The surface covered by the binder was a mostly helical patch on a DUF7041 domain-containing protein from Araneus ventricosus. It mixed hydrophobic side chains with polar ones, and neighboring loops added a phenylalanine and acidic residues. All the structures and binding outcomes described here were computed, not measured.

Target sequence: MDKEIKTEFEISRVAFRPPPFSEHDPDIWFAHIESQFSGAGISEDSTKYHALVSALDSRILSQARDIVLAPPRDDAYTALKERIISLFSQSENA

Starting minibinder, 64 residues: SLRAAFEEKKALAEEYRGSDDVQFMFHILKSTYDAWEAKGGKDPILEQLARTRIRMFLATVAAQ

The binder met this patch with its second helix, which carried Phe24 and Thr32, and its third, which carried Leu49 and Arg53. Each mutant was made from the best design so far, called the reference, and compared with it. All swaps were in the binder.

The first mutant combined Ala38Lys and Leu49Pro. Ala38, in helix 2, had no stable partner, while Leu49 lay against the target's Phe16, His50, Ala51 and Ser54. Predicted affinity fell. Lys38 found no partner either, Pro49 kept only Ser54, and binder Thr32 lost hold of His50. Proline probably covered too little surface and strained the helix, although the swaps were not tested separately.

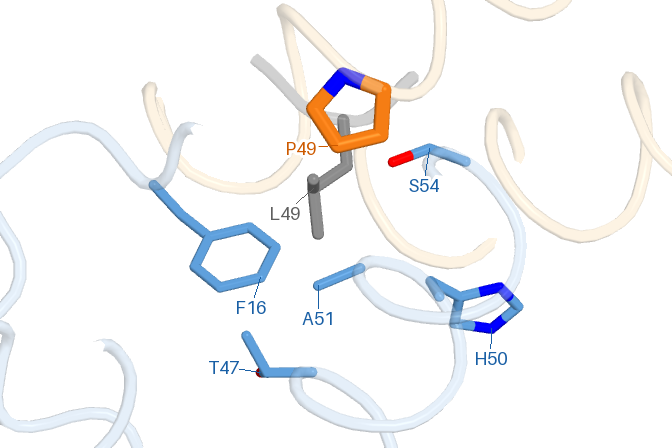
Leu49Pro, with the old side chain in gray, the new one in orange, and target Phe16, Thr47, His50, Ala51 and Ser54 in blue. Only one of the repeated predictions is pictured each time, with dashes for its possible hydrogen bonds; the text counts only contacts that most of the models share.

Gln23Lys changed a helix 2 residue that made no lasting contact with the target. Predicted binding stayed about the same. Lysine was equally unengaged, which may explain the tolerance, though binder His27 lost its hydrogen bond to the backbone of target Leu69.

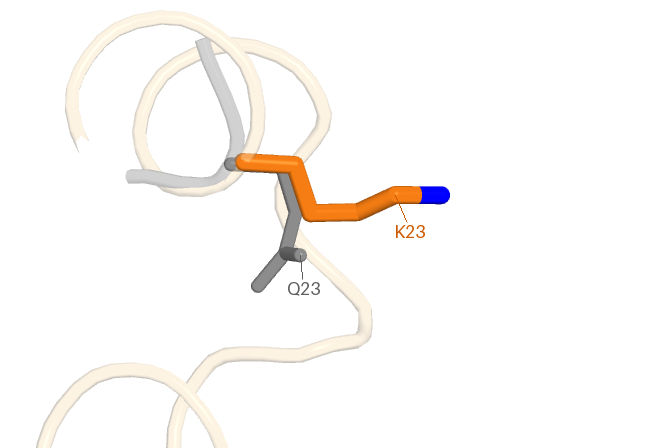
Gln23Lys, with no target residue near enough to be drawn.

Phe24Gln and Arg53Phe came together. Phe24 had nestled among the target's Leu61, Ser62, Arg65, Val68 and Leu69, and Arg53 had hydrogen-bonded to the backbone of target Val53. The pair was computed to be strongly unfavorable. The binder could no longer be placed reliably, so no new contacts could be read. Removing an aromatic ring from a largely hydrophobic site was a plausible cause, but either swap could have contributed.

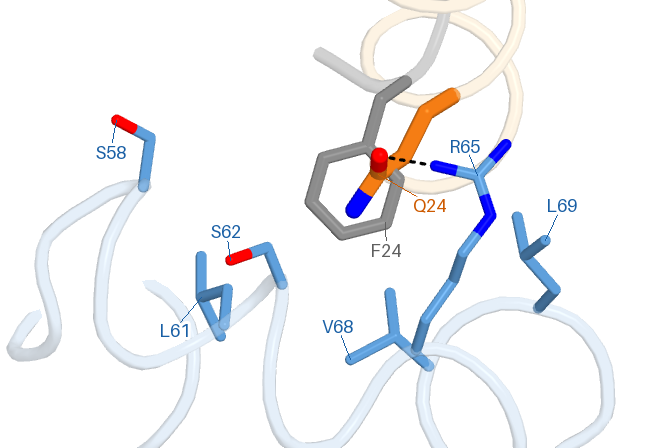
Phe24Gln beside target Ser58, Leu61, Ser62, Arg65, Val68 and Leu69.

Thr32Glu replaced a threonine that both touched target His50 and hydrogen-bonded to it. The modelled interface deteriorated. Glutamate stayed against the histidine without the bond, and binder Met25 and Ile28 lost target Ser58 and Leu61, respectively. The longer, charged side chain probably fitted poorly where a short hydroxyl-bearing one had sat.

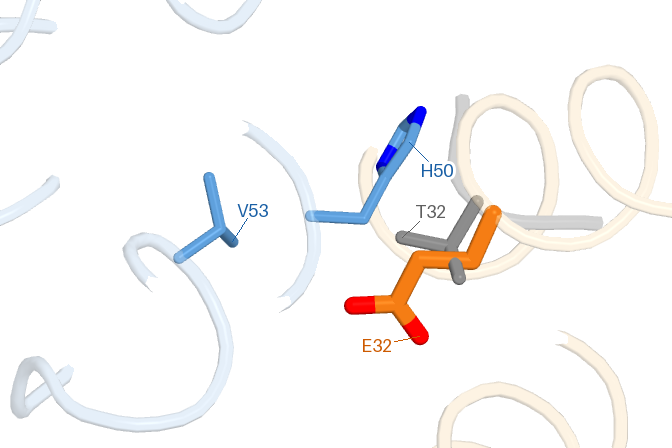
Thr32Glu with target His50 and Val53.

The next mutant carried Leu49Phe and Met56Trp, both in helix 3. Leu49 had covered target Phe16, His50, Ala51 and Ser54, whereas Met56 only grazed target Ser54 and Leu56. Predicted affinity hardly moved. Phe49 kept all of leucine's partners, Trp56 leaned on target Asp57, and binder Thr52 reached Ser54. Both rings seemed to be accommodated, though opposing effects could have cancelled.

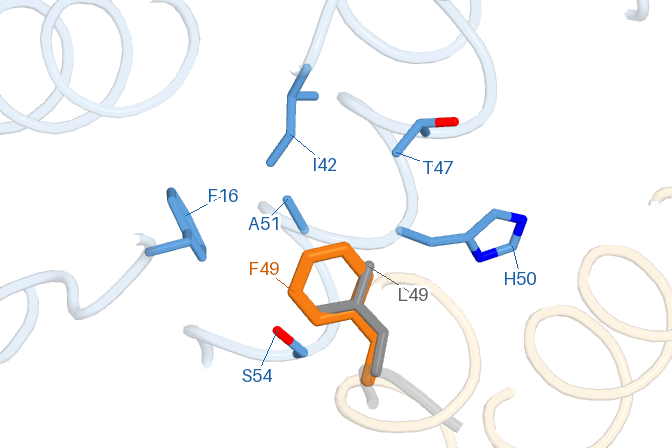
Leu49Phe among target Phe16, Ile42, Thr47, His50, Ala51 and Ser54.

In helix 2, His27Tyr altered a residue that rested on target Val68 and Leu69 and hydrogen-bonded to the backbone of each. The swap was computed to be roughly neutral. Tyrosine kept both interactions with Leu69 and neither with Val68, suggesting that this position could spare the latter.

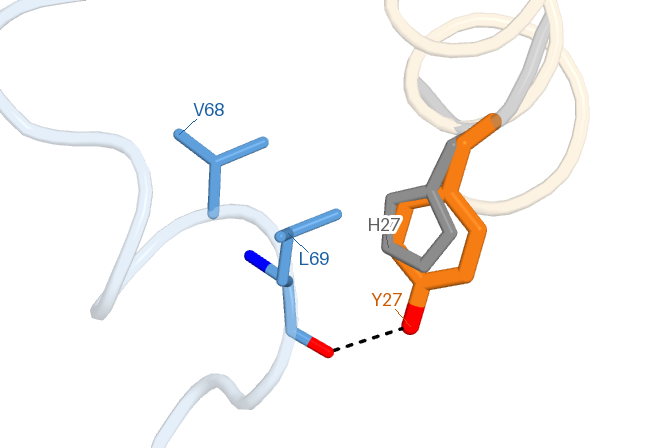
His27Tyr next to target Val68 and Leu69.

Met56Lys exchanged the methionine that brushed target Ser54 and Leu56. This mutant was predicted to bind more tightly and replaced the starting design as the reference. Lysine hydrogen-bonded to the backbone of both residues and formed a salt bridge with target Asp57, while binder His27 lost its bond to target Leu69. A flexible side chain ending in a positive charge probably suited the carbonyl oxygens and acidic group at this junction of helix and loop.

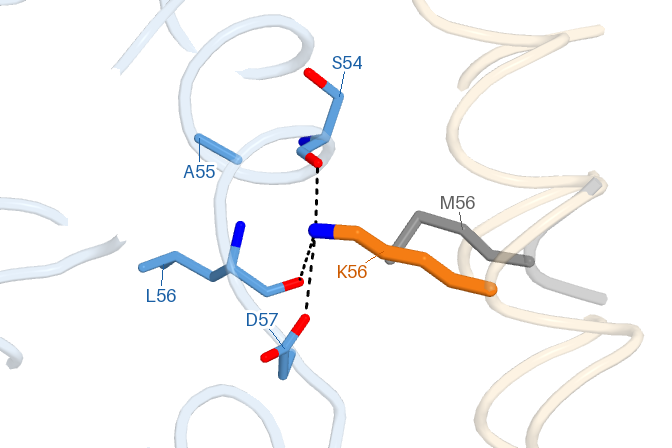
Met56Lys with target Ser54, Ala55, Leu56 and Asp57.

Asp20Glu lengthened a helix 2 side chain that only just reached target Arg65. The modelled interface was neither better nor worse. Glutamate made no persistent contact, so the original one had probably contributed little.

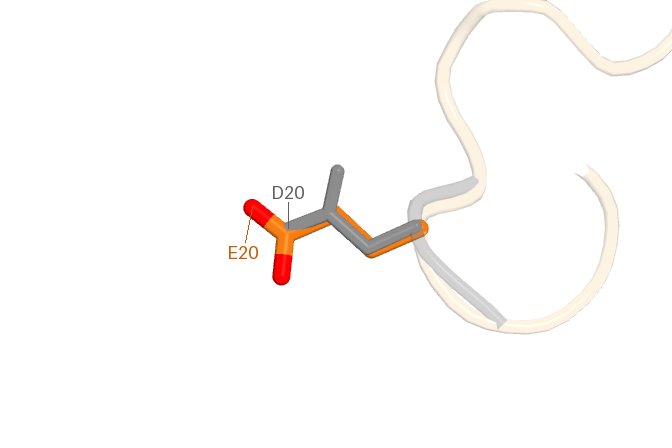
Asp20Glu, with no target residue within drawing range.

Met25His changed the helix 2 residue lying on target Ser58. Predicted affinity dropped. Histidine still touched Ser58, and some backbone hydrogen bonds appeared elsewhere, but binder Ile28 lost target Leu61, binder Arg53 lost a bond to target Leu56, and the Lys56 salt bridge broke. The stiffer, more polar ring may have shifted how the binder sat.

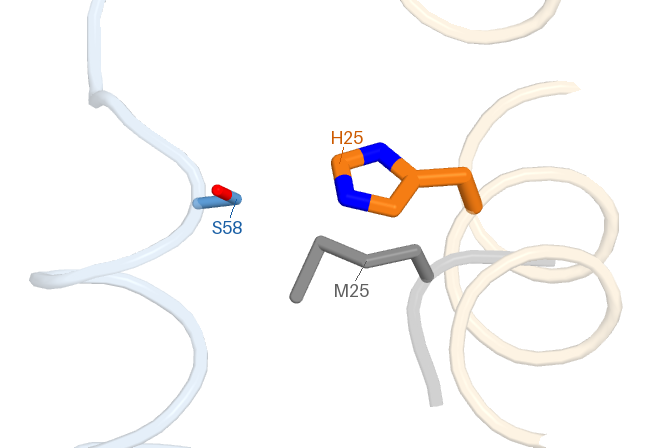
Met25His against target Ser58.

Thr32Asn put an amide in place of the hydroxyl-bearing side chain bonded to target His50. The swap was computed to be unfavorable. Like glutamate, asparagine touched the histidine without bonding to it. Despite gains elsewhere, binder Ala35 lost His50, and binder Gln48 and Leu49 lost target Phe16. Since a neutral replacement also fared worse, shape seemed to matter here beyond charge.

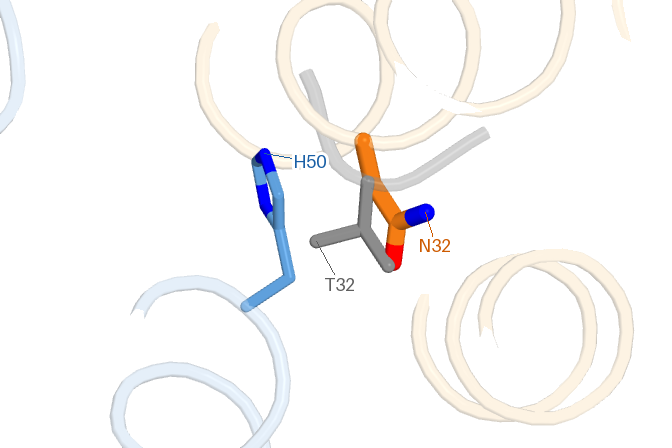
Thr32Asn beside target His50.

Ser31Tyr was paired with Arg53Tyr. Ser31, in helix 2, had skimmed target His50, while in the reference Arg53 lay against target Val53 and Ser54 and bonded to the backbone of Val53 and Leu56. Predicted affinity fell sharply. Tyr31 reached the target's Tyr49, His50 and Pro71, and Tyr53 kept arginine's contacts except the Leu56 bond. These contacts did not explain so large a loss.

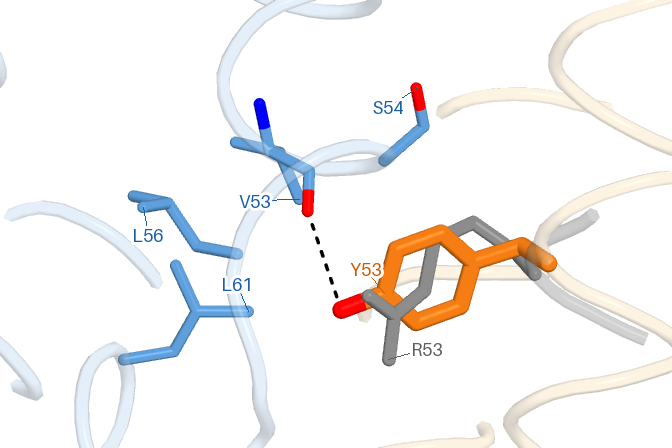
Arg53Tyr with target Val53, Ser54, Leu56 and Leu61.

Another mutant joined Asp20Ser, at the fringe near target Arg65, with Leu49Ile, over target Phe16, His50, Ala51 and Ser54. It was predicted to bind much more weakly. Ser20 had no stable partner, and Ile49 no longer reached Phe16. Isoleucine branches closer to the backbone than leucine and may have fitted poorly, though its share of the loss was not isolated.

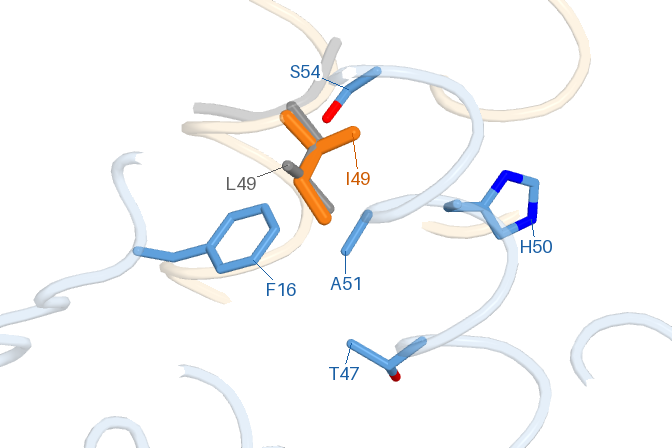
Leu49Ile near target Phe16, Thr47, His50, Ala51 and Ser54.

Thr52Ser removed a methyl group from a helix 3 residue pressed against target Ser54. The modelled interface deteriorated. Serine traded that packing for a hydrogen bond to the same residue. The new bond perhaps failed to repay the lost packing, since polar groups must give up water to pair.

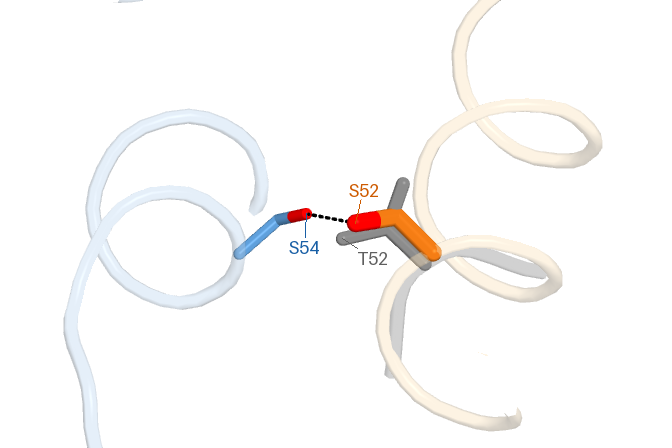
Thr52Ser facing target Ser54.

Leu49Phe was then combined with Arg53Gln. The leucine had covered the site around target Phe16, and the arginine had engaged target Val53, Ser54 and Leu56. Predicted affinity rose, and both swaps joined Lys56 in the reference. Phe49 held leucine's partners, while Gln53 kept only the backbone bond to Val53. Binder Ile28 lost target Leu61, and Lys56 lost its salt bridge. The contacts alone did not account for the gain; fuller packing by the ring or less repulsion between binder positions 53 and 56 might have helped.

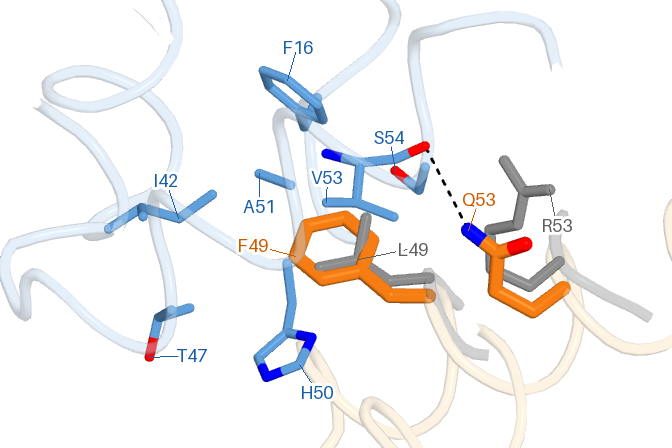
Leu49Phe and Arg53Gln with target Phe16, His50, Ala51, Val53, Ser54 and their neighbors.

Phe24Ile replaced the ring seated among target Leu61, Ser62, Arg65, Val68 and Leu69. Weaker binding was predicted. Isoleucine retained only Arg65, although binder Ile28 picked up target Val53 and Leu61. Hydrophobicity alone was apparently insufficient without the ring's reach and breadth.

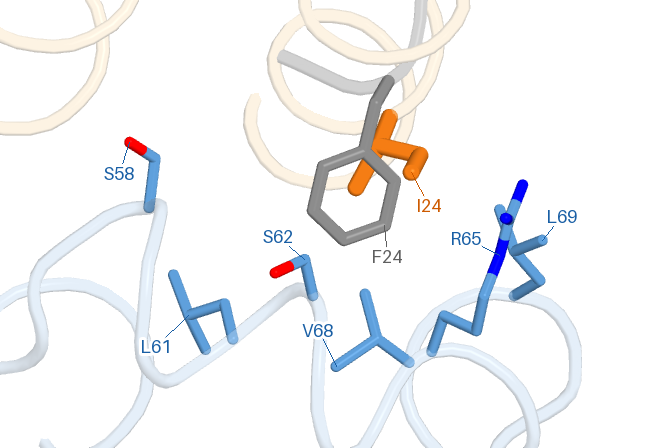
Phe24Ile amid target Ser58, Leu61, Ser62, Arg65, Val68 and Leu69.

Ala35Gly took away a helix 2 methyl group that touched target His50. Predicted affinity was essentially unchanged. Glycine scarcely met the histidine, binder Met25 left target Ser58, and binder Thr32 and Gln53 lost their hydrogen bonds. Why this cost so little was unclear, but it suggested that threonine's value at position 32 went beyond its bond.

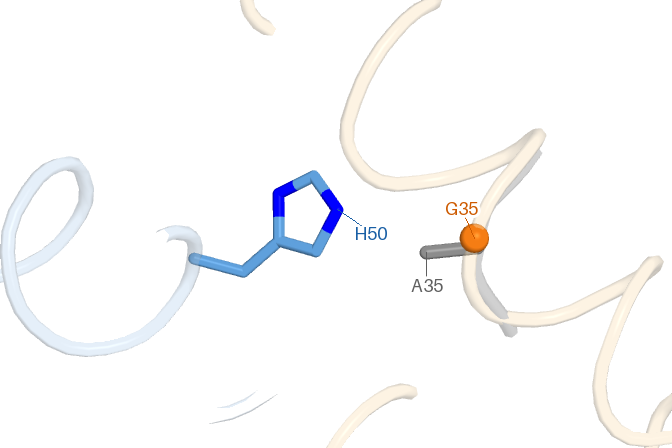
Ala35Gly next to target His50.

Phe49Gln placed an amide where the ring had covered target Phe16, His50, Ala51 and Ser54. The change was computed to be unfavorable. Glutamine kept Ala51 and Ser54 and hydrogen-bonded to the serine, but lost Phe16 and His50. Polar bonds seemed a poor substitute for burying those target rings.

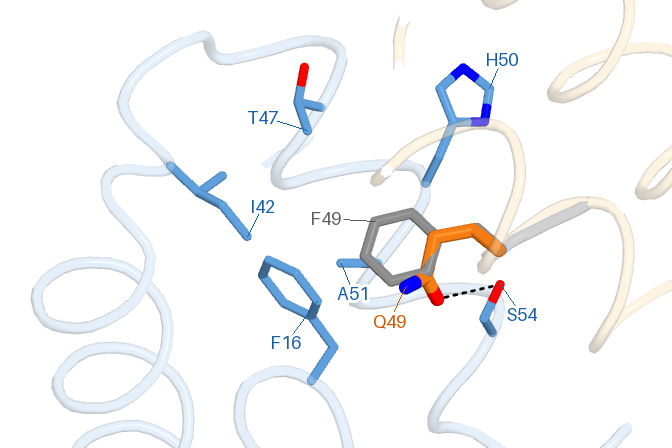
Phe49Gln among target Phe16, Ile42, Thr47, His50, Ala51 and Ser54.

Gln53Leu exchanged the glutamine that bonded to the backbone of target Val53. The modelled interface improved, and this mutant became the reference. Leucine gave up the bond and settled against target Ser54, while binder Ile28 gained contact with Val53. A compact, helix-favoring hydrophobic residue was probably cheaper to bury here than an amide.

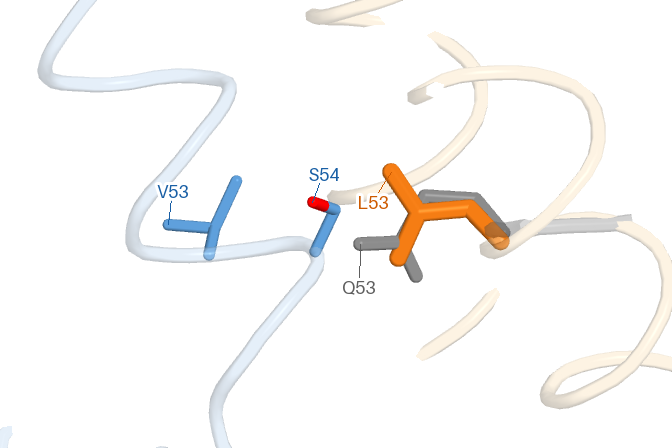
Gln53Leu beside target Val53 and Ser54.

That mutant was the best design overall. It differed from the start by Leu49Phe, Arg53Leu and Met56Lys, and was predicted to bind far more tightly, with a confidently modelled interface.

Final sequence: SLRAAFEEKKALAEEYRGSDDVQFMFHILKSTYDAWEAKGGKDPILEQFARTLIRKFLATVAAQ

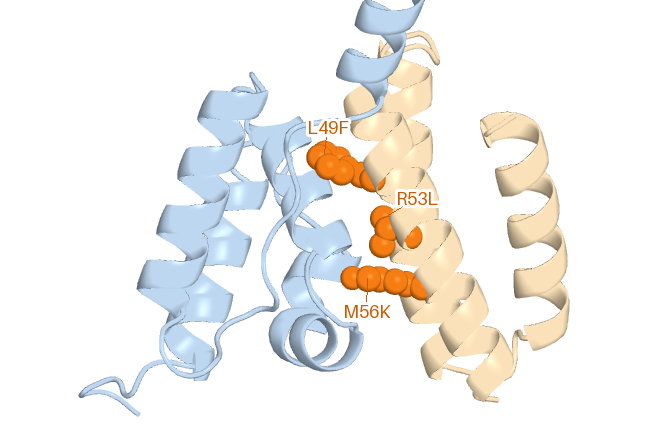
The final complex, with the target in pale blue, the binder in pale orange, and the side chains changed from the start as orange spheres.

Taken together, the predictions favored a binder with two hydrophobic anchors. Position 24 did best with phenylalanine spanning the target surface from Leu61 to Leu69, and position 49 with phenylalanine or leucine reaching target Phe16 and His50. Around these anchors they favored threonine at 32 against target His50, threonine at 52 and leucine at 53 against target Ser54, and lysine at 56 bonding to the target backbone, even without a lasting salt bridge. Binder positions 20, 23, 27 and 35 tolerated the single swaps tried.

The predictions argued against smaller or polar replacements at 24, histidine for methionine at 25, glutamate or asparagine at 32, glutamine at 49 and serine at 52. Proline or isoleucine at 49 and aromatic rings at 31 or 53 also looked unfavorable, though they appeared only in paired swaps. At 49, 52 and 53, close packing was predicted to serve this target better than an extra hydrogen bond.